User: A glutamate on a loop of my target, a MIP18 family-like domain-containing protein from Alphaproteobacteria, lies in the site my antibody Fv is modelled against. How does the starting design meet it?

Target: MTEQAPPLEGTPLIAPSSTEHPLYDSVVEACRSVYDPEIPVNIYDLGLVYTIRIDDEGAVDVTMTLTAPGCPVAGEMPGWVAAAIEPLPGVKQVDVDLTWEPQWGMEMMSDEARLELGFM

Starting Fv: VH: EVQLVQSGPEVKKPGASIKVSCRASGYTYSSFSPTWVRQAPGQGLEWMGWIVGLFDFANSAQKFQGRVTMTTDTSTSTAYMEVRSLRSDDTAVYYCARNDPDVPLPFSLAYWGQGTLVTVSS VL: DIVMTQSPLSLPVTLGQPASISCRSSRGLLESNGNTFLNWFQQRPGQSPRRLIHNVSNRASGVPDRFSGSGSRTDFTLKISRVEAEDVGVYYCMQTLEQPLTFGQGTKVEIK

Computed backbone of the complex, before any changes:
């Protein structure tokens, strides 16, 4: 019997996500390829990805935020995330939505991100 | 168009301090997180450190720790870098650099200030 | 610290001829997520550095297509397919995988 690691230690997924879906880990790794331009941490470990939902047909819905509501990359970041996920085998469609609730804070970063930035 | 404008050149004596400013313009972004790089005369580029403007947290190269302070004022999109206890081998052009907001990768360093020549001589 | 080693350090070229600059890192720059954390910069005489390329091969906006980057893991190359007079200057590679960020020593390109 294999011990299952916690799926998202130190990273806030604060709404229902499809963590049992076979594509989930691949989608997470795709999100880790996208970085905040001003904070050199990938957006997943920074805690910007709030939910990842994947249906049985391979449609992926991501809800995410940015570090500030007035961020000039607000129009670009969802497209970068979608472009990282779309080529994954089994993914049929990707929708990425921005939300400002809850408001992002430093406590949403993973433990690795906090260590990298010197908060631990 | 993104621009970084630095404070003007300065001549300092050994033991003095210098504070170089770097003001970003061209768009507003509440998280201004510049990187500081210096270049001694006739030499290559040397990374000094960076600051995360959102967190007011700086990380600097080990050789500068203890005598370099980096700060930001996000309300004016201005960064400051202070070097204390100047020595003659601190003579260099000091640059601030900013990441490309359209590149989702770290430390892209797309925009550079014009440089600030600091001369340390007795 | 990751050491970046450029070769050659001085590169005299004839106008219209190709130029090639090598950069080697002491450790692999590829992350498991597929990104390779290597950038190239150009510094013309008396000017600030200018980013040419990020992520090994992605040209920055406004950079002519005669500049190209390639390589993997530890071995990287910047090529100028036909050198023009405006290409005189010093070229630096830089790794951004881990702090401290480190540059190569620079390659001075001159017209001979």
């Amino acid at each position: 019997m294999t011990e299952q690691a916690p799926p998202l230690e130190g990273t806030p997924l604060i709404a229902p996500s499809s963590t049992e879906h076979p594509l989930y880990d691949s989608v997470v790794e795709a999100c880790r390829s996208v970085y905040d331009p001003e904070i050199p941490v990938n957006i997943y470990d920074l805690g910007l990805v709030y939910t990842i939902r994947i249906d049985d047909e391979g449609a992926v819905d991501v809800t995410m935020t940015l570090t500030a509501p007035g961020c000039p990359v607000a129009g670009e970041m969802p497209g970068w995330v979608a472009a990282a996920i779309e080529p994954l085998p089994g993914v049929k469609q990707v929708d990425v939505d921005l939300t400002w609730e809850p408001q992002w804070g430093m406590e949403m970063m993973s433990d690795e991100a906090r260590l990298e930035l010197g908060f631990m | 168009e993104v621009q970084l404008v630095q404070s003007g050149p300065e001549v300092k004596k050994p033991g003095a301090s210098i504070k170089v400013s770097c003001r970003a313009s061209g768009y507003t972004y509440s998280s201004f997180s510049p990187t500081w790089v210096r270049q001694a005369p006739g030499q290559g580029l040397e990374w000094m450190g960076w600051i995360v403007g959102l967190f007011d947290f700086a990380n600097s190269a080990q050789k500068f720790q203890g005598r370099v302070t980096m700060t930001t004022d996000t309300s004016t999109s201005t960064a400051y870098m202070e070097v204390r206890s100047l020595r003659s081998d601190d003579t260099a052009v000091y640059y601030c650099a900013r990441n490309d907001p359209d590149v989702p990768l770290p430390f892209s360093l797309a925009y550079w200030g014009q440089g600030t020549l600091v001369t340390v001589s007795s | 610290d990751i050491v970046m080693t450029q070769s050659p350090l001085s590169l005299p070229v004839t106008l219209g001829q190709p130029a090639s600059i090598s950069c080697r890192s002491s450790r692999g720059l590829l992350e498991s997520n597929g990104n390779t954390f290597l950038n190239w910069f150009q510094q013309r005489p008396g000017q600030s550095p200018r980013r040419l390329i990020h992520n090994v091969s992605n040209r920055a906006s406004g950079v002519p297509d005669r500049f190209s980057g390639s390589g993997s893991r530890t071995d990287f190359t910047l090529k100028i397919s036909r050198v023009e007079a405006e290409d005189v200057g010093v070229y630096y590679c830089m790794q951004t995988l881990e702090q401290p960020l480190t540059f190569g020593q620079g390659t001075k390109v001159e017209i001979k």

Expert: That is target Glu38, which forms a salt bridge with VH Arg98 and hydrogen bonds with VH Ser33. Nearby, CDR-H3 and CDR-L1 surround target Tyr35, while CDR-H2 covers a hydrophobic patch including target Ile39, Trp104 and Phe119. Numbering is sequential along each chain. All structures and binding changes here are computed predictions, not laboratory measurements.

User: Would lysine in place of VH Phe57 strengthen the grip on the target?

Expert: Yes, it is predicted to strengthen binding, and it becomes the current lead. In CDR-H2, phenylalanine rested against target Leu117. Lysine lies along target Gly118 and Phe119 and hydrogen bonds to the Gly118 backbone, suggesting that this edge of the patch suits a long side chain with a polar tip.

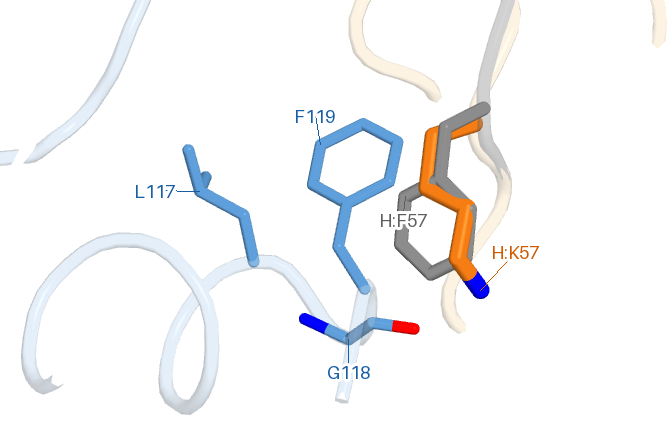
Lysine (orange) in place of VH Phe57 (gray), with target Leu117, Gly118 and Phe119 in blue. In every panel, a dashed line is a polar contact in that particular model; the description keeps to bonds found in a majority of the models.

User: Would ordering glutamine in place of VH Leu105 give me a better binder?

Expert: No, a worse one is predicted. This CDR-H3 leucine only grazes target Ser33 and Tyr35, and glutamine grazes Tyr35 alone. So small a difference does not explain the decline.

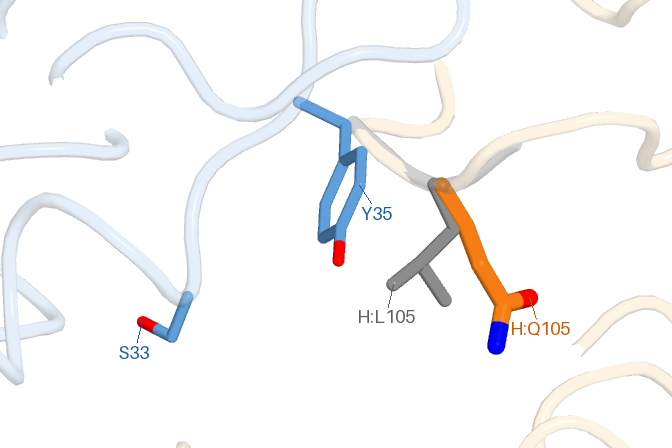
Glutamine in place of VH Leu105, with target Ser33 and Tyr35.

User: With phenylalanine in place of VH Tyr29 and serine in place of VH Pro104, does the Fv hold on more tightly?

Expert: Seemingly not; its modelled grip loosens. Tyr29 in CDR-H1 lay against target Glu38, Cys71 and Pro72, whereas phenylalanine finds no lasting contact. In CDR-H3, serine keeps proline's backbone hydrogen bond to target Tyr35 and its contact with Trp80, adding packing against Val34 and Tyr35. The missing tyrosine hydroxyl may be responsible, but this trial cannot separate the replacements.

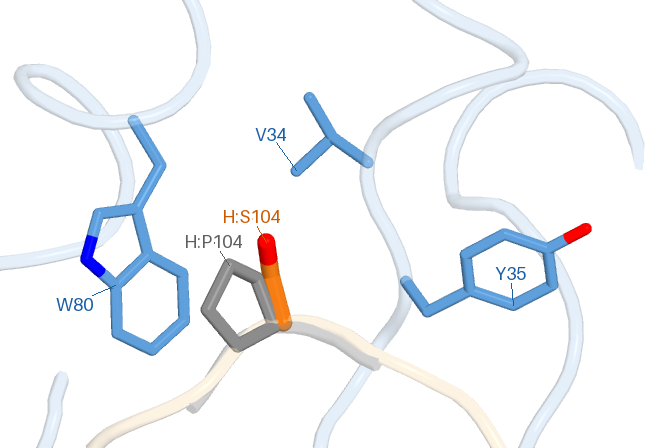
Serine in place of VH Pro104, with target Val34, Tyr35 and Trp80.

User: How does binding shift, if at all, with valine in place of VH Tyr29 and asparagine in place of VL Ser32?

Expert: It hardly shifts in the prediction, so the current lead stays. Valine gives up tyrosine's packing and just brushes target Pro72. In CDR-L1, asparagine skims target Glu29 as serine did. Apparently the Tyr29 contacts can be spared, at least in this pairing.

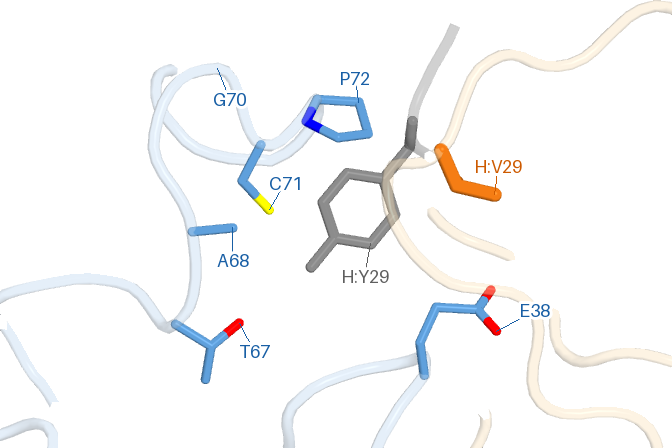
Valine in place of VH Tyr29, with target Glu38, Cys71 and Pro72.

User: Should alanine in place of VH Leu54, with aspartate in place of VL Ser32, be considered a downgrade from the current lead?

Expert: No, it is predicted to be a lateral move, and neither is kept. Alanine loses leucine's CDR-H2 contacts with target Thr67 and Trp104 and scarcely reaches Ile39. Aspartate stays at the fringe of target Glu29. Leucine's bulk therefore looks nonessential.

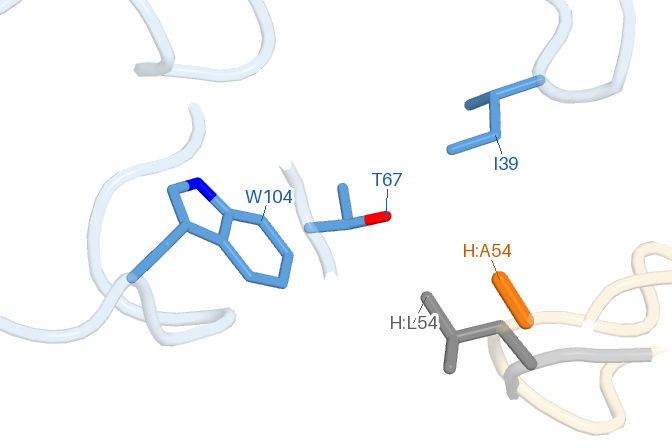
Alanine in place of VH Leu54, with target Ile39, Thr67 and Trp104.

User: Would leucine in place of VH Pro104 and arginine in place of VL Ser32 strengthen the grip?

Expert: No, they weaken the predicted grip. Leucine still meets target Trp80 but loses the backbone hydrogen bond to Tyr35. Arginine presses against target Arg32, bringing two positive charges together, and VL Phe37 loses contact with target Tyr35. Either replacement could be at fault.

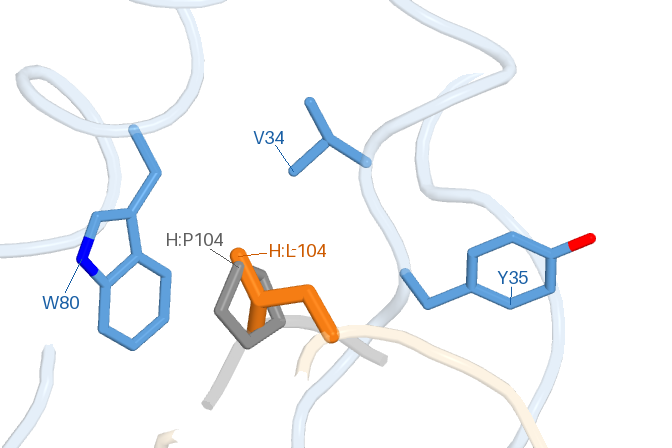
Leucine in place of VH Pro104, with target Val34, Tyr35 and Trp80.

User: Would ordering tyrosine in place of VH Asp102, together with glutamine in place of VH Leu105, give me a better binder?

Expert: Yes, a better binder is predicted, and both enter the current lead. The CDR-H3 aspartate sat near target Glu76, another negative charge. Tyrosine removes that pairing and packs against target Val73, while glutamine makes no stable contact. VH Pro104 trades its hydrogen bond for packing along target Tyr35, Asp36 and Pro37. Since glutamine alone did worse, tyrosine probably drives the gain.

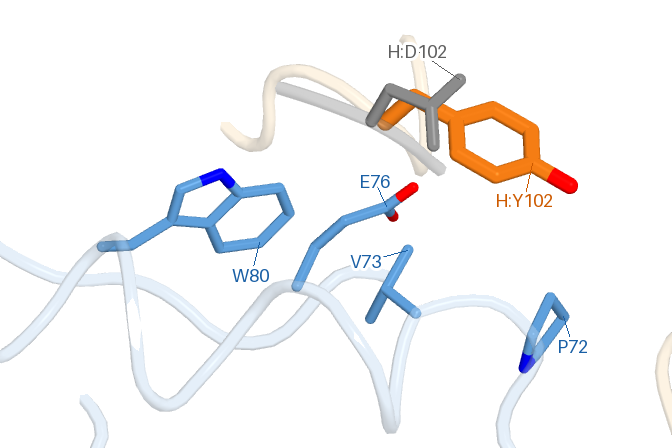
Tyrosine in place of VH Asp102, with target Pro72, Val73, Glu76 and Trp80.

User: Does the variant with isoleucine in place of both VH Pro34 and VH Val52 hold on more tightly?

Expert: Seemingly not; its computed grip stays similar, and it is set aside. Neither residue at VH position 34 engages the target. At 52, isoleucine meets target Ile39 just as valine did, so the extra carbon finds no new partner.

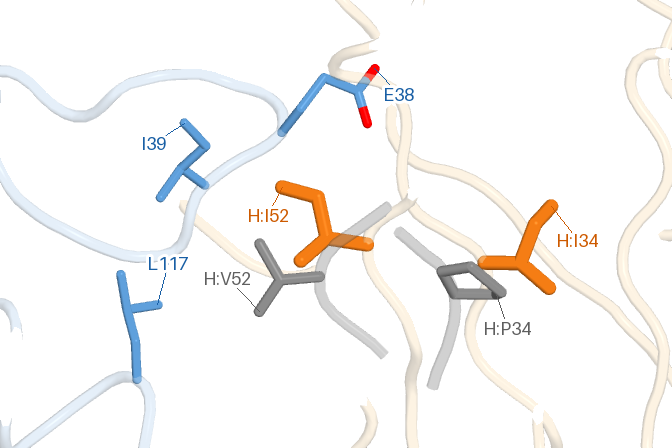
Isoleucine in place of VH Val52 and VH Pro34, with target Glu38, Ile39 and Leu117.

User: How does binding shift, if at all, with alanine in place of VL Val56?

Expert: Predicted binding shifts downward. This CDR-L2 position has no persistent target contact with either side chain. VH Pro104 loses its packing along target Tyr35 to Pro37 while other contacts form, so the effect may be indirect, but its cause is unclear.

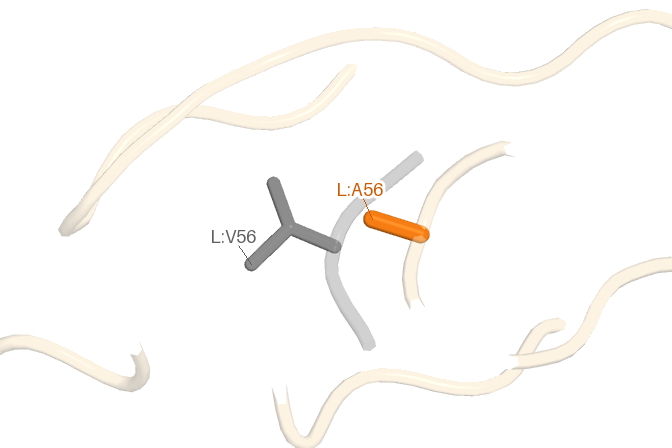
Alanine in place of VL Val56, with no target residue near enough to draw.

User: Is glutamate in place of VH Asn59 a downgrade from the current lead?

Expert: Yes, a predicted downgrade. This CDR-H2 asparagine hydrogen bonds to the backbone of target Leu117, whereas glutamate merely brushes Leu117 and Gly118. An amide can donate a hydrogen bond to a backbone carbonyl and a carboxylate cannot, which plausibly explains the loss.

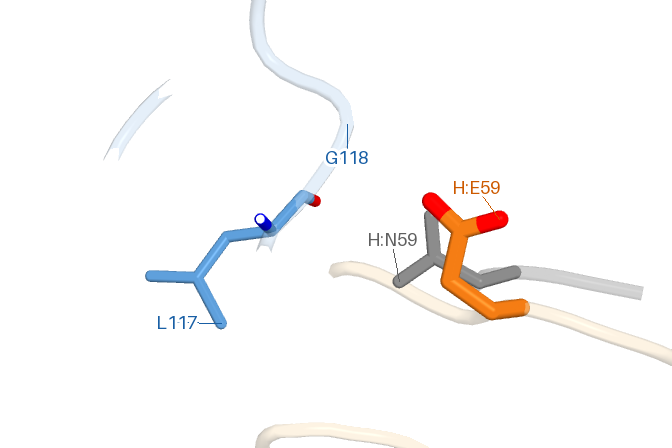
Glutamate in place of VH Asn59, with target Leu117 and Gly118.

User: Would methionine in place of VH Tyr29 and tyrosine in place of VL Asn35 strengthen the grip?

Expert: No, the grip is expected to weaken. Methionine keeps the contacts with target Glu38 and Pro72 and adds Cys71. In CDR-L1, asparagine lightly touched target Ser33 and Tyr35, but the bulkier tyrosine settles on neither. VH Pro104 also loses target Asp36 and Pro37. The contacts single out neither replacement.

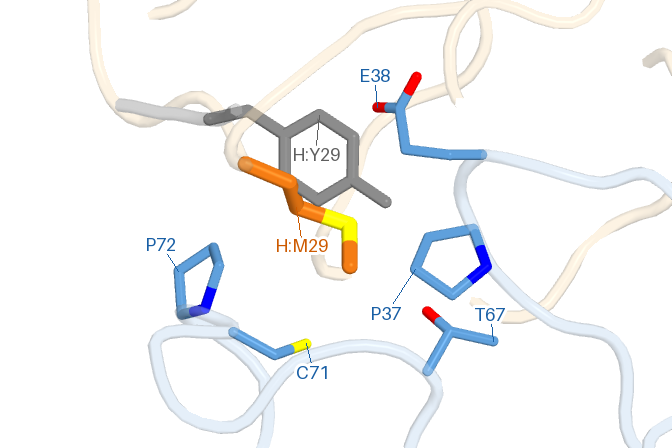
Methionine in place of VH Tyr29, with target Glu38, Cys71 and Pro72.

User: Would ordering isoleucine in place of VH Pro34 and asparagine in place of VH Pro104 give me a better binder?

Expert: Yes, a better one by prediction, and both join the current lead. Pro104 packed against target Tyr35, Asp36, Pro37 and Trp80. Asparagine instead hydrogen bonds to the backbone of target Ser33 and Tyr35, a role that suits its amide. VH Tyr102 gains a hydrogen bond to the target Pro72 backbone. Position 34 still makes no lasting contact, so asparagine is the likelier contributor, though it is not isolated here.

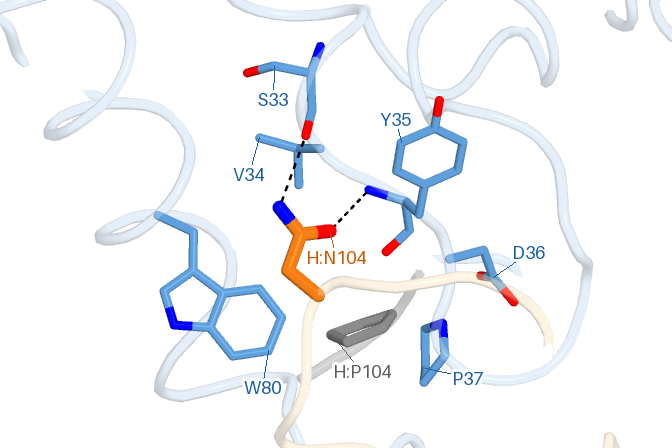
Asparagine in place of VH Pro104, with target Ser33, Tyr35, Pro37 and Trp80.

User: With histidine in place of VH Phe32 and tyrosine in place of VH Pro101, does the Fv hold on more tightly?

Expert: Seemingly not; its predicted grip loosens drastically. Phe32 in CDR-H1 grazed target Glu38, and Pro101 in CDR-H3 rested on target Pro72. The variant cannot be placed reliably on the target, so its contacts are unknown. Exchanging a rigid proline for a large ring might distort CDR-H3, but histidine could also contribute.

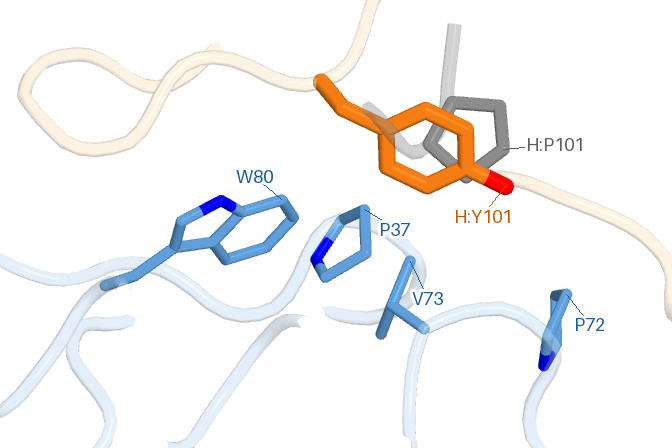
Tyrosine in place of VH Pro101, with target Pro37, Pro72, Val73 and Trp80.

User: How does binding shift, if at all, with leucine in place of VH Asn104?

Expert: Computed binding shifts downward. Leucine packs against target Trp80 but forfeits the hydrogen bonds to the Ser33 and Tyr35 backbone. This single replacement suggests that those bonds are worth more here than hydrophobic contact.

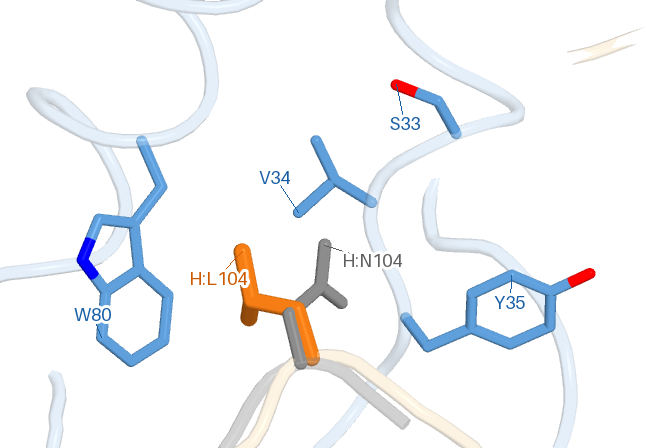
Leucine in place of VH Asn104, with target Ser33, Tyr35 and Trp80.

User: Should tryptophan in place of VH Phe55 count as a downgrade?

Expert: No, the prediction is essentially a lateral move, and phenylalanine stays. From CDR-H2 it already nestles among target Ile39, Trp104, Met106, Met109 and Phe119. Tryptophan keeps those partners and adds Leu117, so this hydrophobic patch seems to accept either ring.

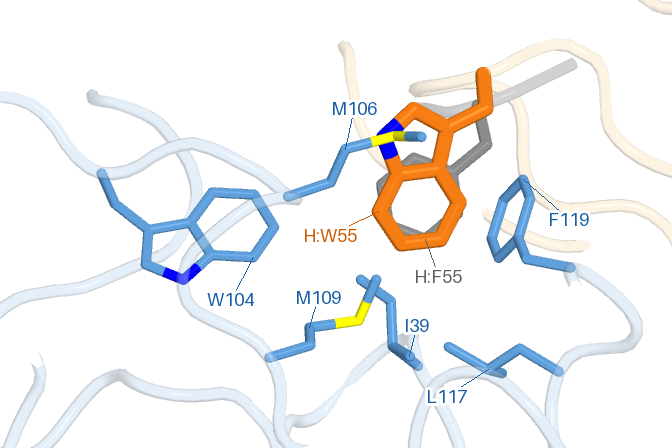
Tryptophan in place of VH Phe55, with target Ile39, Trp104, Met106, Met109, Leu117 and Phe119.

User: Would phenylalanine in place of VH Tyr102 strengthen the grip?

Expert: No, predicted binding stays roughly where it was, and tyrosine remains. Phenylalanine preserves the packing against target Val73 and Glu76 but loses the hydrogen bond to Pro72. That bond apparently adds little.

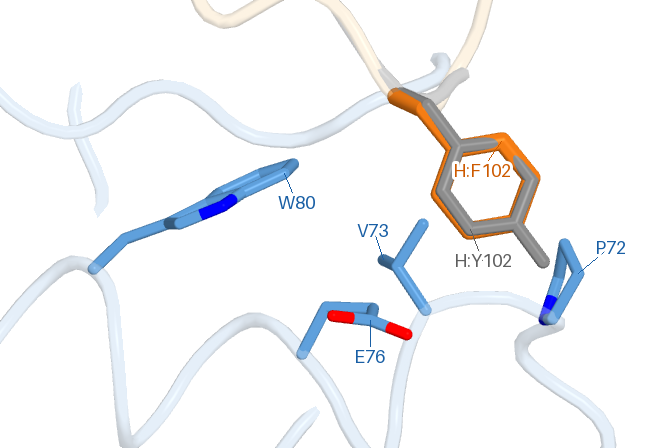
Phenylalanine in place of VH Tyr102, with target Pro72, Val73 and Glu76.

User: Would ordering isoleucine in place of VL Asn33 give me a better binder?

Expert: No, an equivalent one is expected, so it is not adopted. This CDR-L1 asparagine leans on target Ser33, and isoleucine does likewise while also reaching Glu29. A nonpolar contact with a charged residue probably offers little.

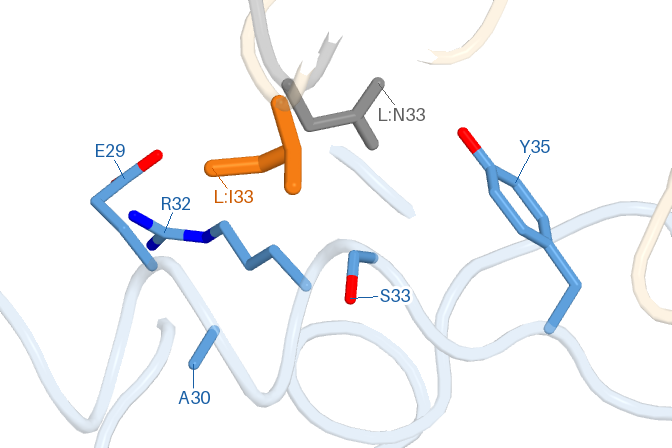
Isoleucine in place of VL Asn33, with target Glu29 and Ser33.

User: Which design comes out best overall?

Expert: The current lead, whose VH carries Ile34, Lys57, Tyr102, Asn104 and Gln105, with VL unchanged. It is predicted to bind far better than the starting design, with moderate confidence in the modelled interface.

Final Fv: VH: EVQLVQSGPEVKKPGASIKVSCRASGYTYSSFSITWVRQAPGQGLEWMGWIVGLFDKANSAQKFQGRVTMTTDTSTSTAYMEVRSLRSDDTAVYYCARNDPYVNQPFSLAYWGQGTLVTVSS VL: DIVMTQSPLSLPVTLGQPASISCRSSRGLLESNGNTFLNWFQQRPGQSPRRLIHNVSNRASGVPDRFSGSGSRTDFTLKISRVEAEDVGVYYCMQTLEQPLTFGQGTKVEIK

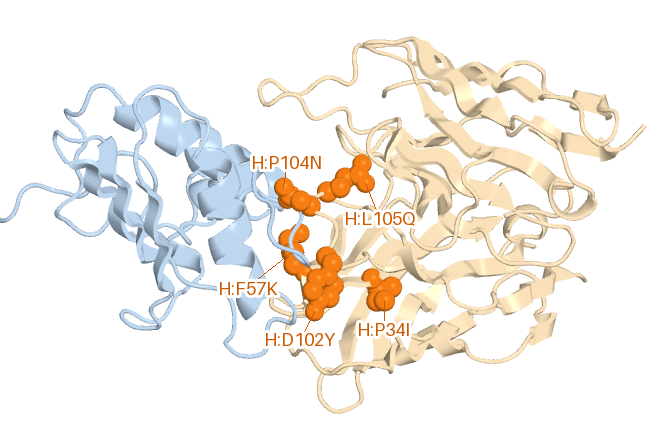
The whole final complex, with the target pale blue, the binder pale orange and the side chains that differ from the start as orange spheres.

User: What does this target want from a binder?

Expert: The predictions favor an interface carried mostly by VH. Its Tyr27, Ser33 and Arg98 give target Glu38 polar partners, and its Trp50, Pro106 and Phe107 cover target Pro40, though none of these was varied. Among the VH positions tried, they favor an aromatic ring at 55 for the hydrophobic patch and an uncharged aromatic at 102 beside target Val73 and Glu76. They also favor hydrogen bond donors that reach the target backbone: VH Lys57, Asn59 and Asn104.

They argue against acidic residues at VH 59 or 102, leucine at VH 104 and alanine at VL 56. Paired trials also caution against arginine at VL 32, near target Arg32, and especially against combining histidine at VH 32 with tyrosine at VH 101.